# Editing a minibinder against a DUF2283 protein

The target was the DUF2283 domain-containing protein from Corynebacterium falsenii.

Target sequence: MQVDKASDSAFIPVRRAPGNTSEIIGVPPNPKIAGQVNLHVDDQGHVTGVELLSARTILPESAWNQADSARRQ

Starting minibinder: MTAEEFKAYWSTEYQRWVDKYEASKKDPEAAKRIFRNAYMNTANVYKGVLAEIKSKSPEEVAEFQPLLDELKRKMEEYRRAQ

Predicted starting complex, target first:
Amino acid sequence: MQVDKASDSAFIPVRRAPGNTSEIIGVPPNPKIAGQVNLHVDDQGHVTGVELLSARTILPESAWNQADSARRQ
Amino acid sequence: MTAEEFKAYWSTEYQRWVDKYEASKKDPEAAKRIFRNAYMNTANVYKGVLAEIKSKSPEEVAEFQPLLDELKRKMEEYRRAQ
């Protein structure tokens, strides 16, 4: 998992080699999640990763503190 | 979710992104991501409200209309700023 502290975001890639993002599909708003969960999808309809916005808020603190420093998305 | 719940969800997260944007002006790449994140929040809430009202009566939809109008205005502001 890659964390970007400056933008309060995280990215969970499906594969080590990054795919291209053709579309981003947001999980519908839910009051149990104080942030956003976005699916990144390529031009073949394959999920390439999961993006978390307000990641510090919606991740367990241990996950946030132990995550790798961001490779920017 | 009710109209009030959607509004509270959106406005809390939107204000958080605005605050982060103002704090990020010395880092243009971070500022770009934060600005985009504010738009994504607004667009996702807009789509969520549209889905919620598909099965509702005109009277019930009227309760959501002010929120829909505000979300549309914010999305238009984003597009004009690009």

All the structures and binding outcomes here came from computation, and none was measured.

## Along the binder's first helix

In trial 1, a quick pass on Y9F suggested little change in predicted binding. Binder Y9 had rested against target P29 and hydrogen-bonded to the backbone of target G35. Phenylalanine, lacking the hydroxyl, gave up the bond but kept its ring against the proline. We could infer that the hydroxyl was dispensable. The starting design remained the template, meaning the best design so far, on which the next edit was made.

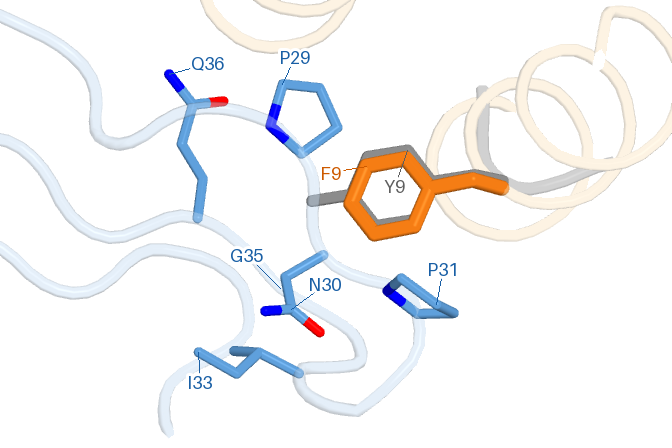
Binder edit Y9F beside target P29 and G35, with the old side chain in gray, the new one in orange and target residues in blue. Each close-up shows one of several predicted models, with close polar atoms joined by dashes; only those that persist from model to model count as bonds in the text.

Under K20Q, in trial 2, predicted binding was essentially unaffected. The binder's lysine had formed a salt bridge with target D8, whereas the neutral glutamine only grazed target S7 and D8. That charge pair apparently contributed little here, and the template kept K20.

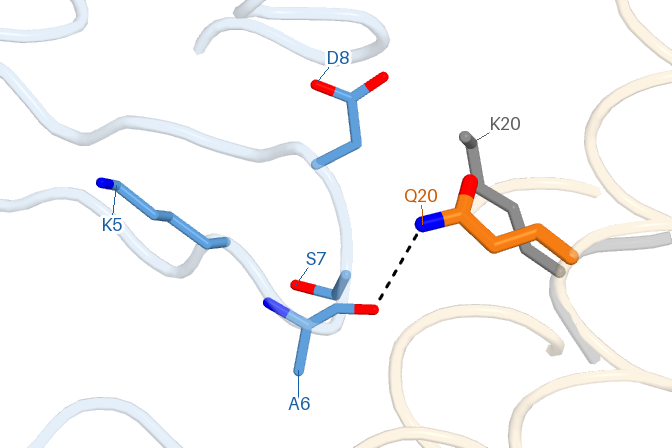
Binder edit K20Q near target S7 and D8.

The predicted outcome of W17S, trial 3, was no real change in binding. The tryptophan had lain against target D8, L53 and S54, and serine made no lasting contact. Elsewhere, binder N44 gained contact with target G26, while binder N37 lost its hydrogen bond to the backbone of target S7. For all its size, the tryptophan did not appear essential, though it stayed in the template.

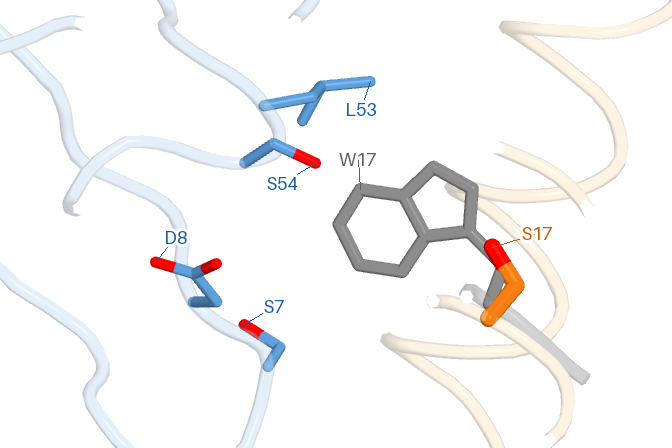
Binder edit W17S with target D8, L53 and S54.

## Along the binder's second helix

A quick look at A30Q/R33Y, in trial 4, showed far worse predicted binding. Binder A30 had just brushed target A6, while binder R33 had made a salt bridge with target D4 and leaned on target S7. The edited binder could not be placed reliably, so we had no new contacts to read. Losing the positive charge was a plausible cause, but this trial could not separate the edits. Neither was kept.

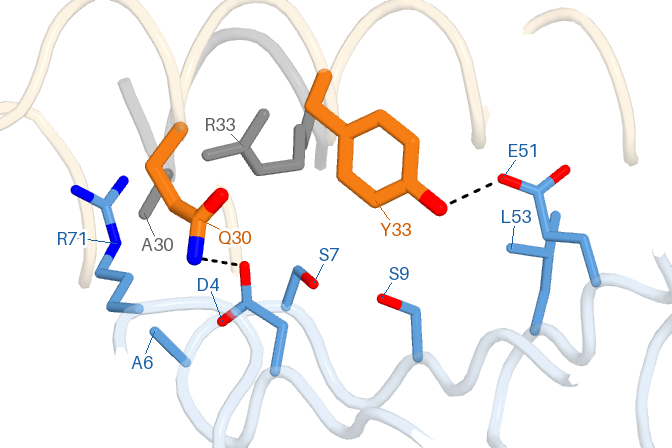
Binder edits A30Q/R33Y with target D4, A6 and S7.

Under F35I/V45T, in trial 5, binding was predicted to be better, and this design became the template. Binder position 35 made no consistent target contact before or after, and position 45 only skimmed target P29 either way. Binder N44 gained contact with target G26, binder W17 lost touch with target D8 and S54, and binder N37 lost its bond to the target S7 backbone. These shifts did not clearly explain the gain, and neither edit could take the credit alone.

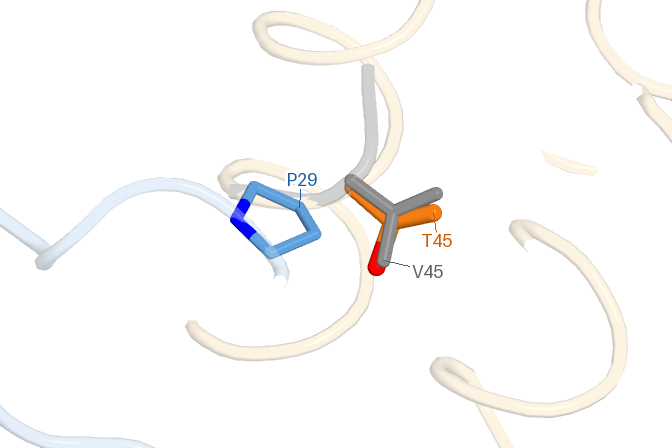
Binder edit V45T beside target P29.

The outcome of R33N, trial 6, was a large loss of predicted binding. Where the arginine had paired with target D4 and touched target S7, the asparagine variant had no dependable bound arrangement. This time position 33 had changed alone, so we had firmer grounds to think that a long, positive side chain was needed to reach the aspartate. The template kept R33.

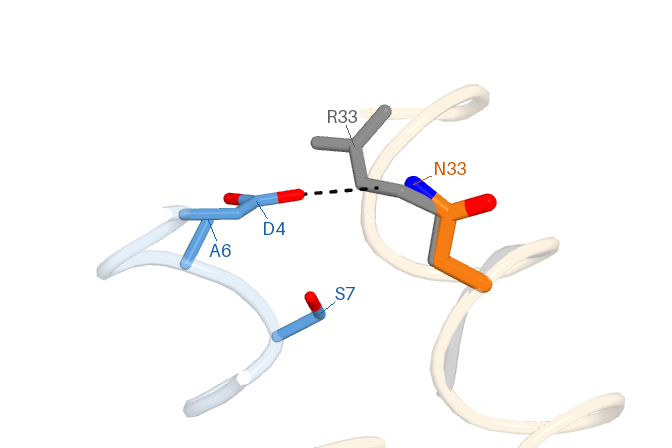
Binder edit R33N near target D4, A6 and S7.

A quick pass on I34L, in trial 7, came out about neutral for predicted binding. Both isomers sat against target S7. Around them, binder N37 regained its bond to the target S7 backbone, binder M40 reached target L53, and binder N41 traded its hydrogen bond to target Q36 for simple contact. Binder N44 let go of target G26 and the V27 backbone. The gains and losses may have balanced, and the edit was not adopted.

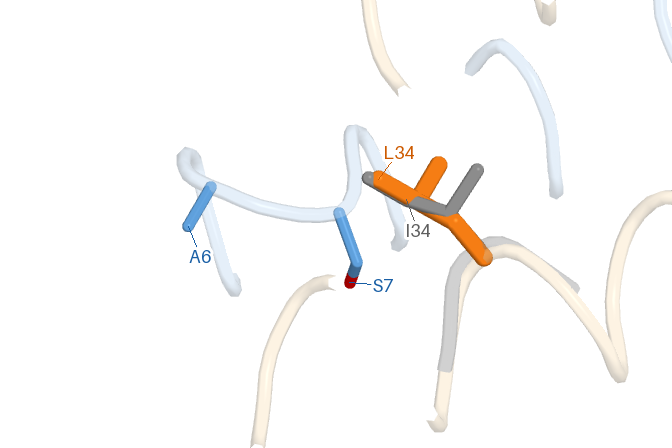
Binder edit I34L beside target A6 and S7.

Under R36S, in trial 8, modelled binding was far worse. The arginine had formed a salt bridge with target E51, on a strand, and the short, neutral serine had no regular contact with the target. Binder M1 also lost target P29, while binder K20 picked up target S54. The simplest reading was that this charge pair mattered greatly, unlike the one removed in trial 2. R36 stayed.

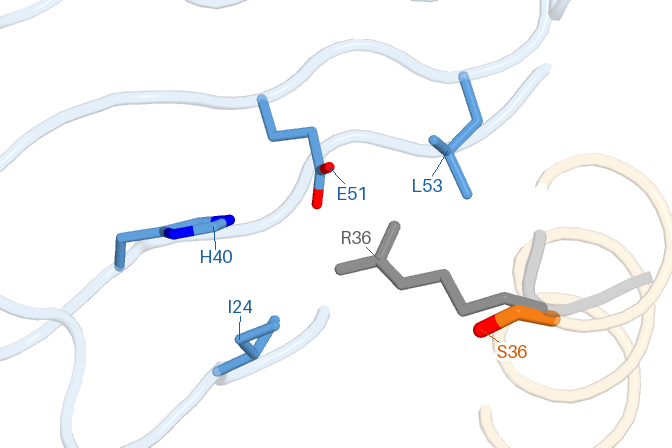
Binder edit R36S with target I24, E51 and L53.

## The target's proline-rich loop and acidic strand residues

The computed outcome of M1L, trial 9, was no appreciable change in binding. Leucine lay against target P29 and P31 just as methionine had, and binder T45 settled against target P29. Either nonpolar side chain seemed to suit those proline rings. The template retained M1.

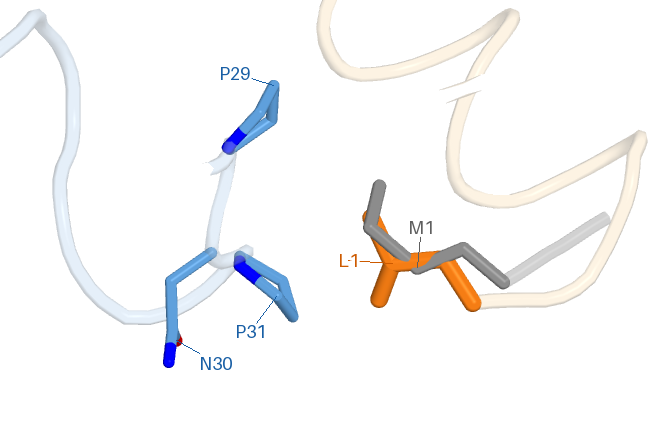
Binder edit M1L beside target P29, N30 and P31.

In trial 10, a quick check of R33K/R36T pointed to a severe drop in predicted binding. The binder's arginines had paired with target D4 and E51, and without them no trustworthy complex emerged. You might conclude that lysine could not stand in for arginine, despite sharing its charge. But position 36 had already proved sensitive by itself, so that question stayed open. Both edits were dropped.

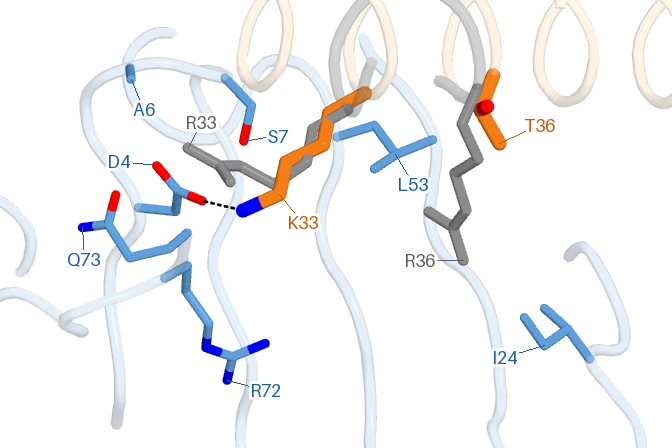
Binder edits R33K/R36T with target D4, S7, I24 and L53.

Under Y9W, in trial 11, binding was predicted to be much worse. Tryptophan still met target P29, but its hydrogen bond went to the backbone of target I33 instead of G35, and binder N41 lost its bond to target Q36. Remember that phenylalanine had given up the G35 bond at no evident cost. The likelier trouble was therefore the larger ring fitting poorly against this loop. The template kept Y9.

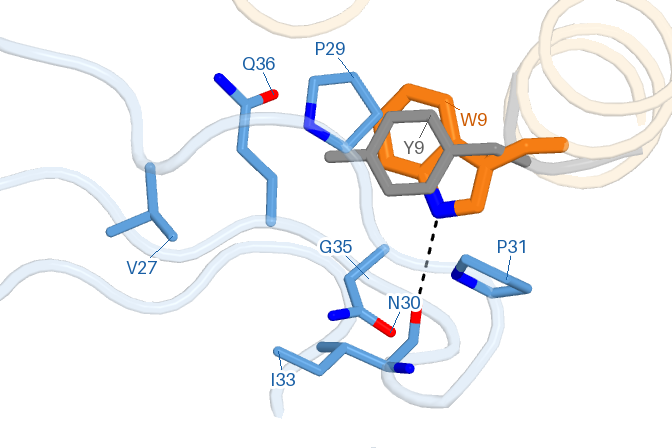
Binder edit Y9W with target P29, I33, G35 and Q36.

The outcome of G48S, trial 12, was a gain in predicted binding. Glycine, in the binder's second helix, had hardly reached target P29, whereas serine nestled against it. A small side chain plausibly filled a gap, and replacing flexible glycine may also have steadied the helix. G48S joined F35I/V45T in the template.

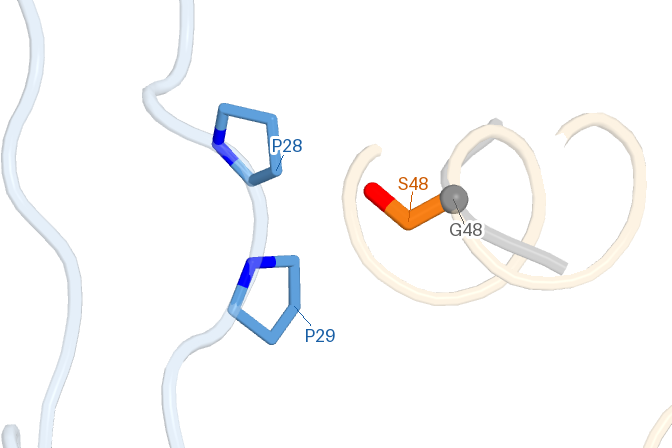
Binder edit G48S beside target P28 and P29.

In trial 13, another pass on Y9W, now with binder S48 present, gave far weaker predicted binding. Again the ring stayed against target P29 and the backbone bond moved from target G35 to I33, while binder K20 gained contact with target S54. Binder N41 lost no bond this time, which left the tryptophan's own fit as the more consistent explanation. The edit was discarded.

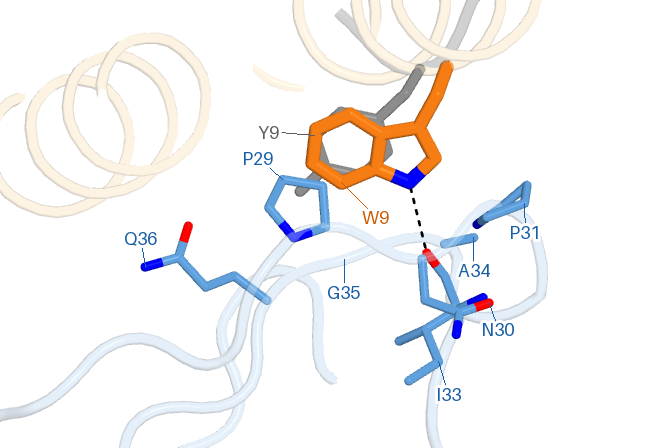
Binder edit Y9W near target P29, I33, A34 and G35.

Under E13N, in trial 14, computed binding was better. The binder's glutamate had hydrogen-bonded to target S54 and the backbone of target G35. Asparagine bonded to the backbone of target A34 instead, and binder K20 came against target S54. A shorter, neutral amide, able both to donate and to accept hydrogen bonds, may have suited this stretch of backbone better than a carboxylate. E13N entered the template.

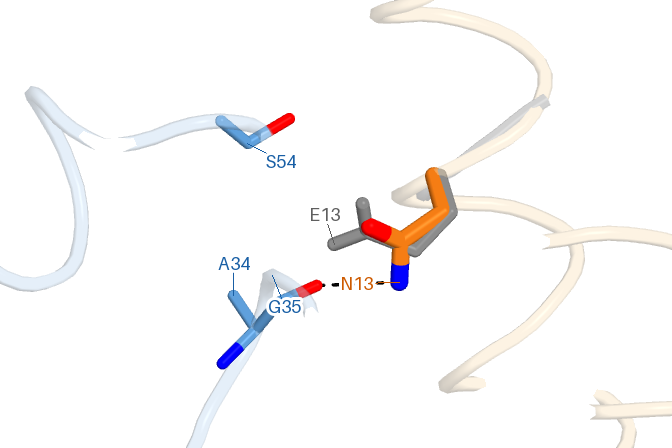
Binder edit E13N with target A34, G35 and S54.

The outcome of Y9W/K20Q, trial 15, was a steep loss of predicted binding. Tryptophan stayed on target P29 and bonded to the backbone of target N30 and I33 in place of G35. Glutamine hydrogen-bonded to target D8, giving up lysine's salt bridge there and its bond to target S54, which binder R16 now engaged. Binder N13 lost its bond to target A34, and binder M1 and A30 parted from target N30 and A6, respectively. The earlier single edits made Y9W the main suspect, and neither edit was kept.

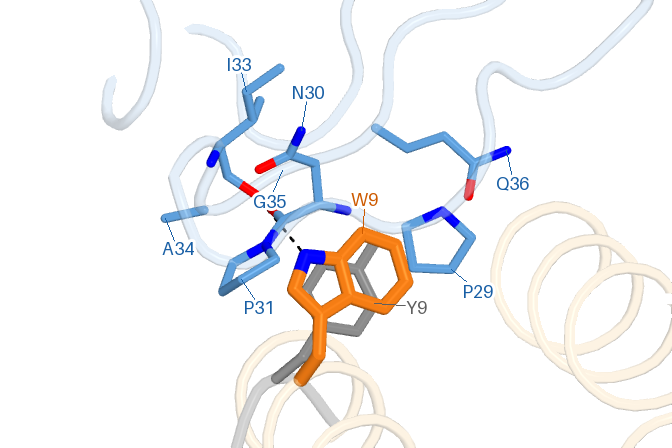
Binder edit Y9W beside target P29, N30, I33 and G35.

A quick look at S48Y, in trial 16, indicated worse predicted binding. Serine had touched only target P29, whereas tyrosine spread across target V27, P28 and P29 and bonded to the G26 backbone. Farther off, however, binder N13 lost its bond to target A34, and binder K20 lost its salt bridge to target D8 and its bond to target S54. The bulky ring may have won local contacts by shifting the rest of the binder. S48 stayed.

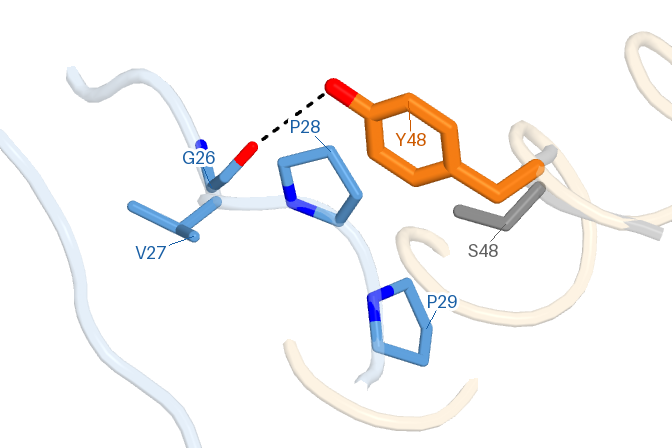
Binder edit S48Y along target G26, V27, P28 and P29.

## The binder's third helix

Under R73A, in trial 17, predicted binding was about the same. Neither side chain made sustained contact with the target, which probably explained why this arginine could be spared. The template was unchanged.

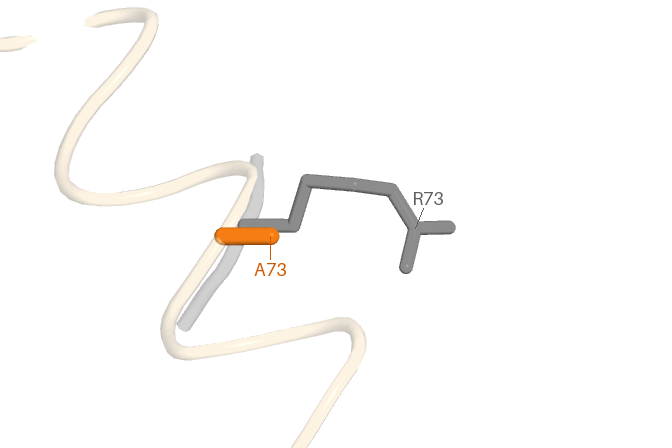
Binder edit R73A, with no target residue near enough to be drawn.

## The whole interface

The best design overall was the template from trial 14, carrying E13N/F35I/V45T/G48S. Its predicted binding was far better than that of the starting design, and its interface was modelled with confidence.

Final sequence: MTAEEFKAYWSTNYQRWVDKYEASKKDPEAAKRIIRNAYMNTANTYKSVLAEIKSKSPEEVAEFQPLLDELKRKMEEYRRAQ

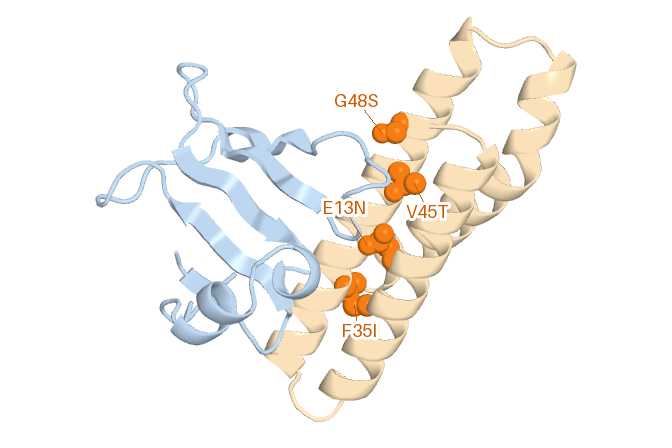
The whole final complex, with the target in pale blue, the binder in pale orange and side chains that differ from the start as orange spheres.

So what did this target want from a binder? Above all, the predictions favored arginines at binder positions 33 and 36, facing target D4 and E51. Against target P29, they favored a single aromatic ring, tyrosine or phenylalanine, at binder position 9, and a small serine at 48. They preferred asparagine to glutamate at binder position 13, beside the target A34 backbone, and they favored F35I/V45T as a pair, for reasons the contacts left unclear.

Binder positions 1, 17, 20 and 34 each tolerated the single edit tried there. Binder N37, M40, N41 and N44 also lined the interface, meeting target L53, I24, Q36 and the V27 backbone, but were never edited, so their preferences remained unknown.

The things to avoid, as far as the predictions went, were uncharged replacements for those two arginines, tryptophan at binder position 9, and a bulky ring at 48, even one that made more contact with the target's loop.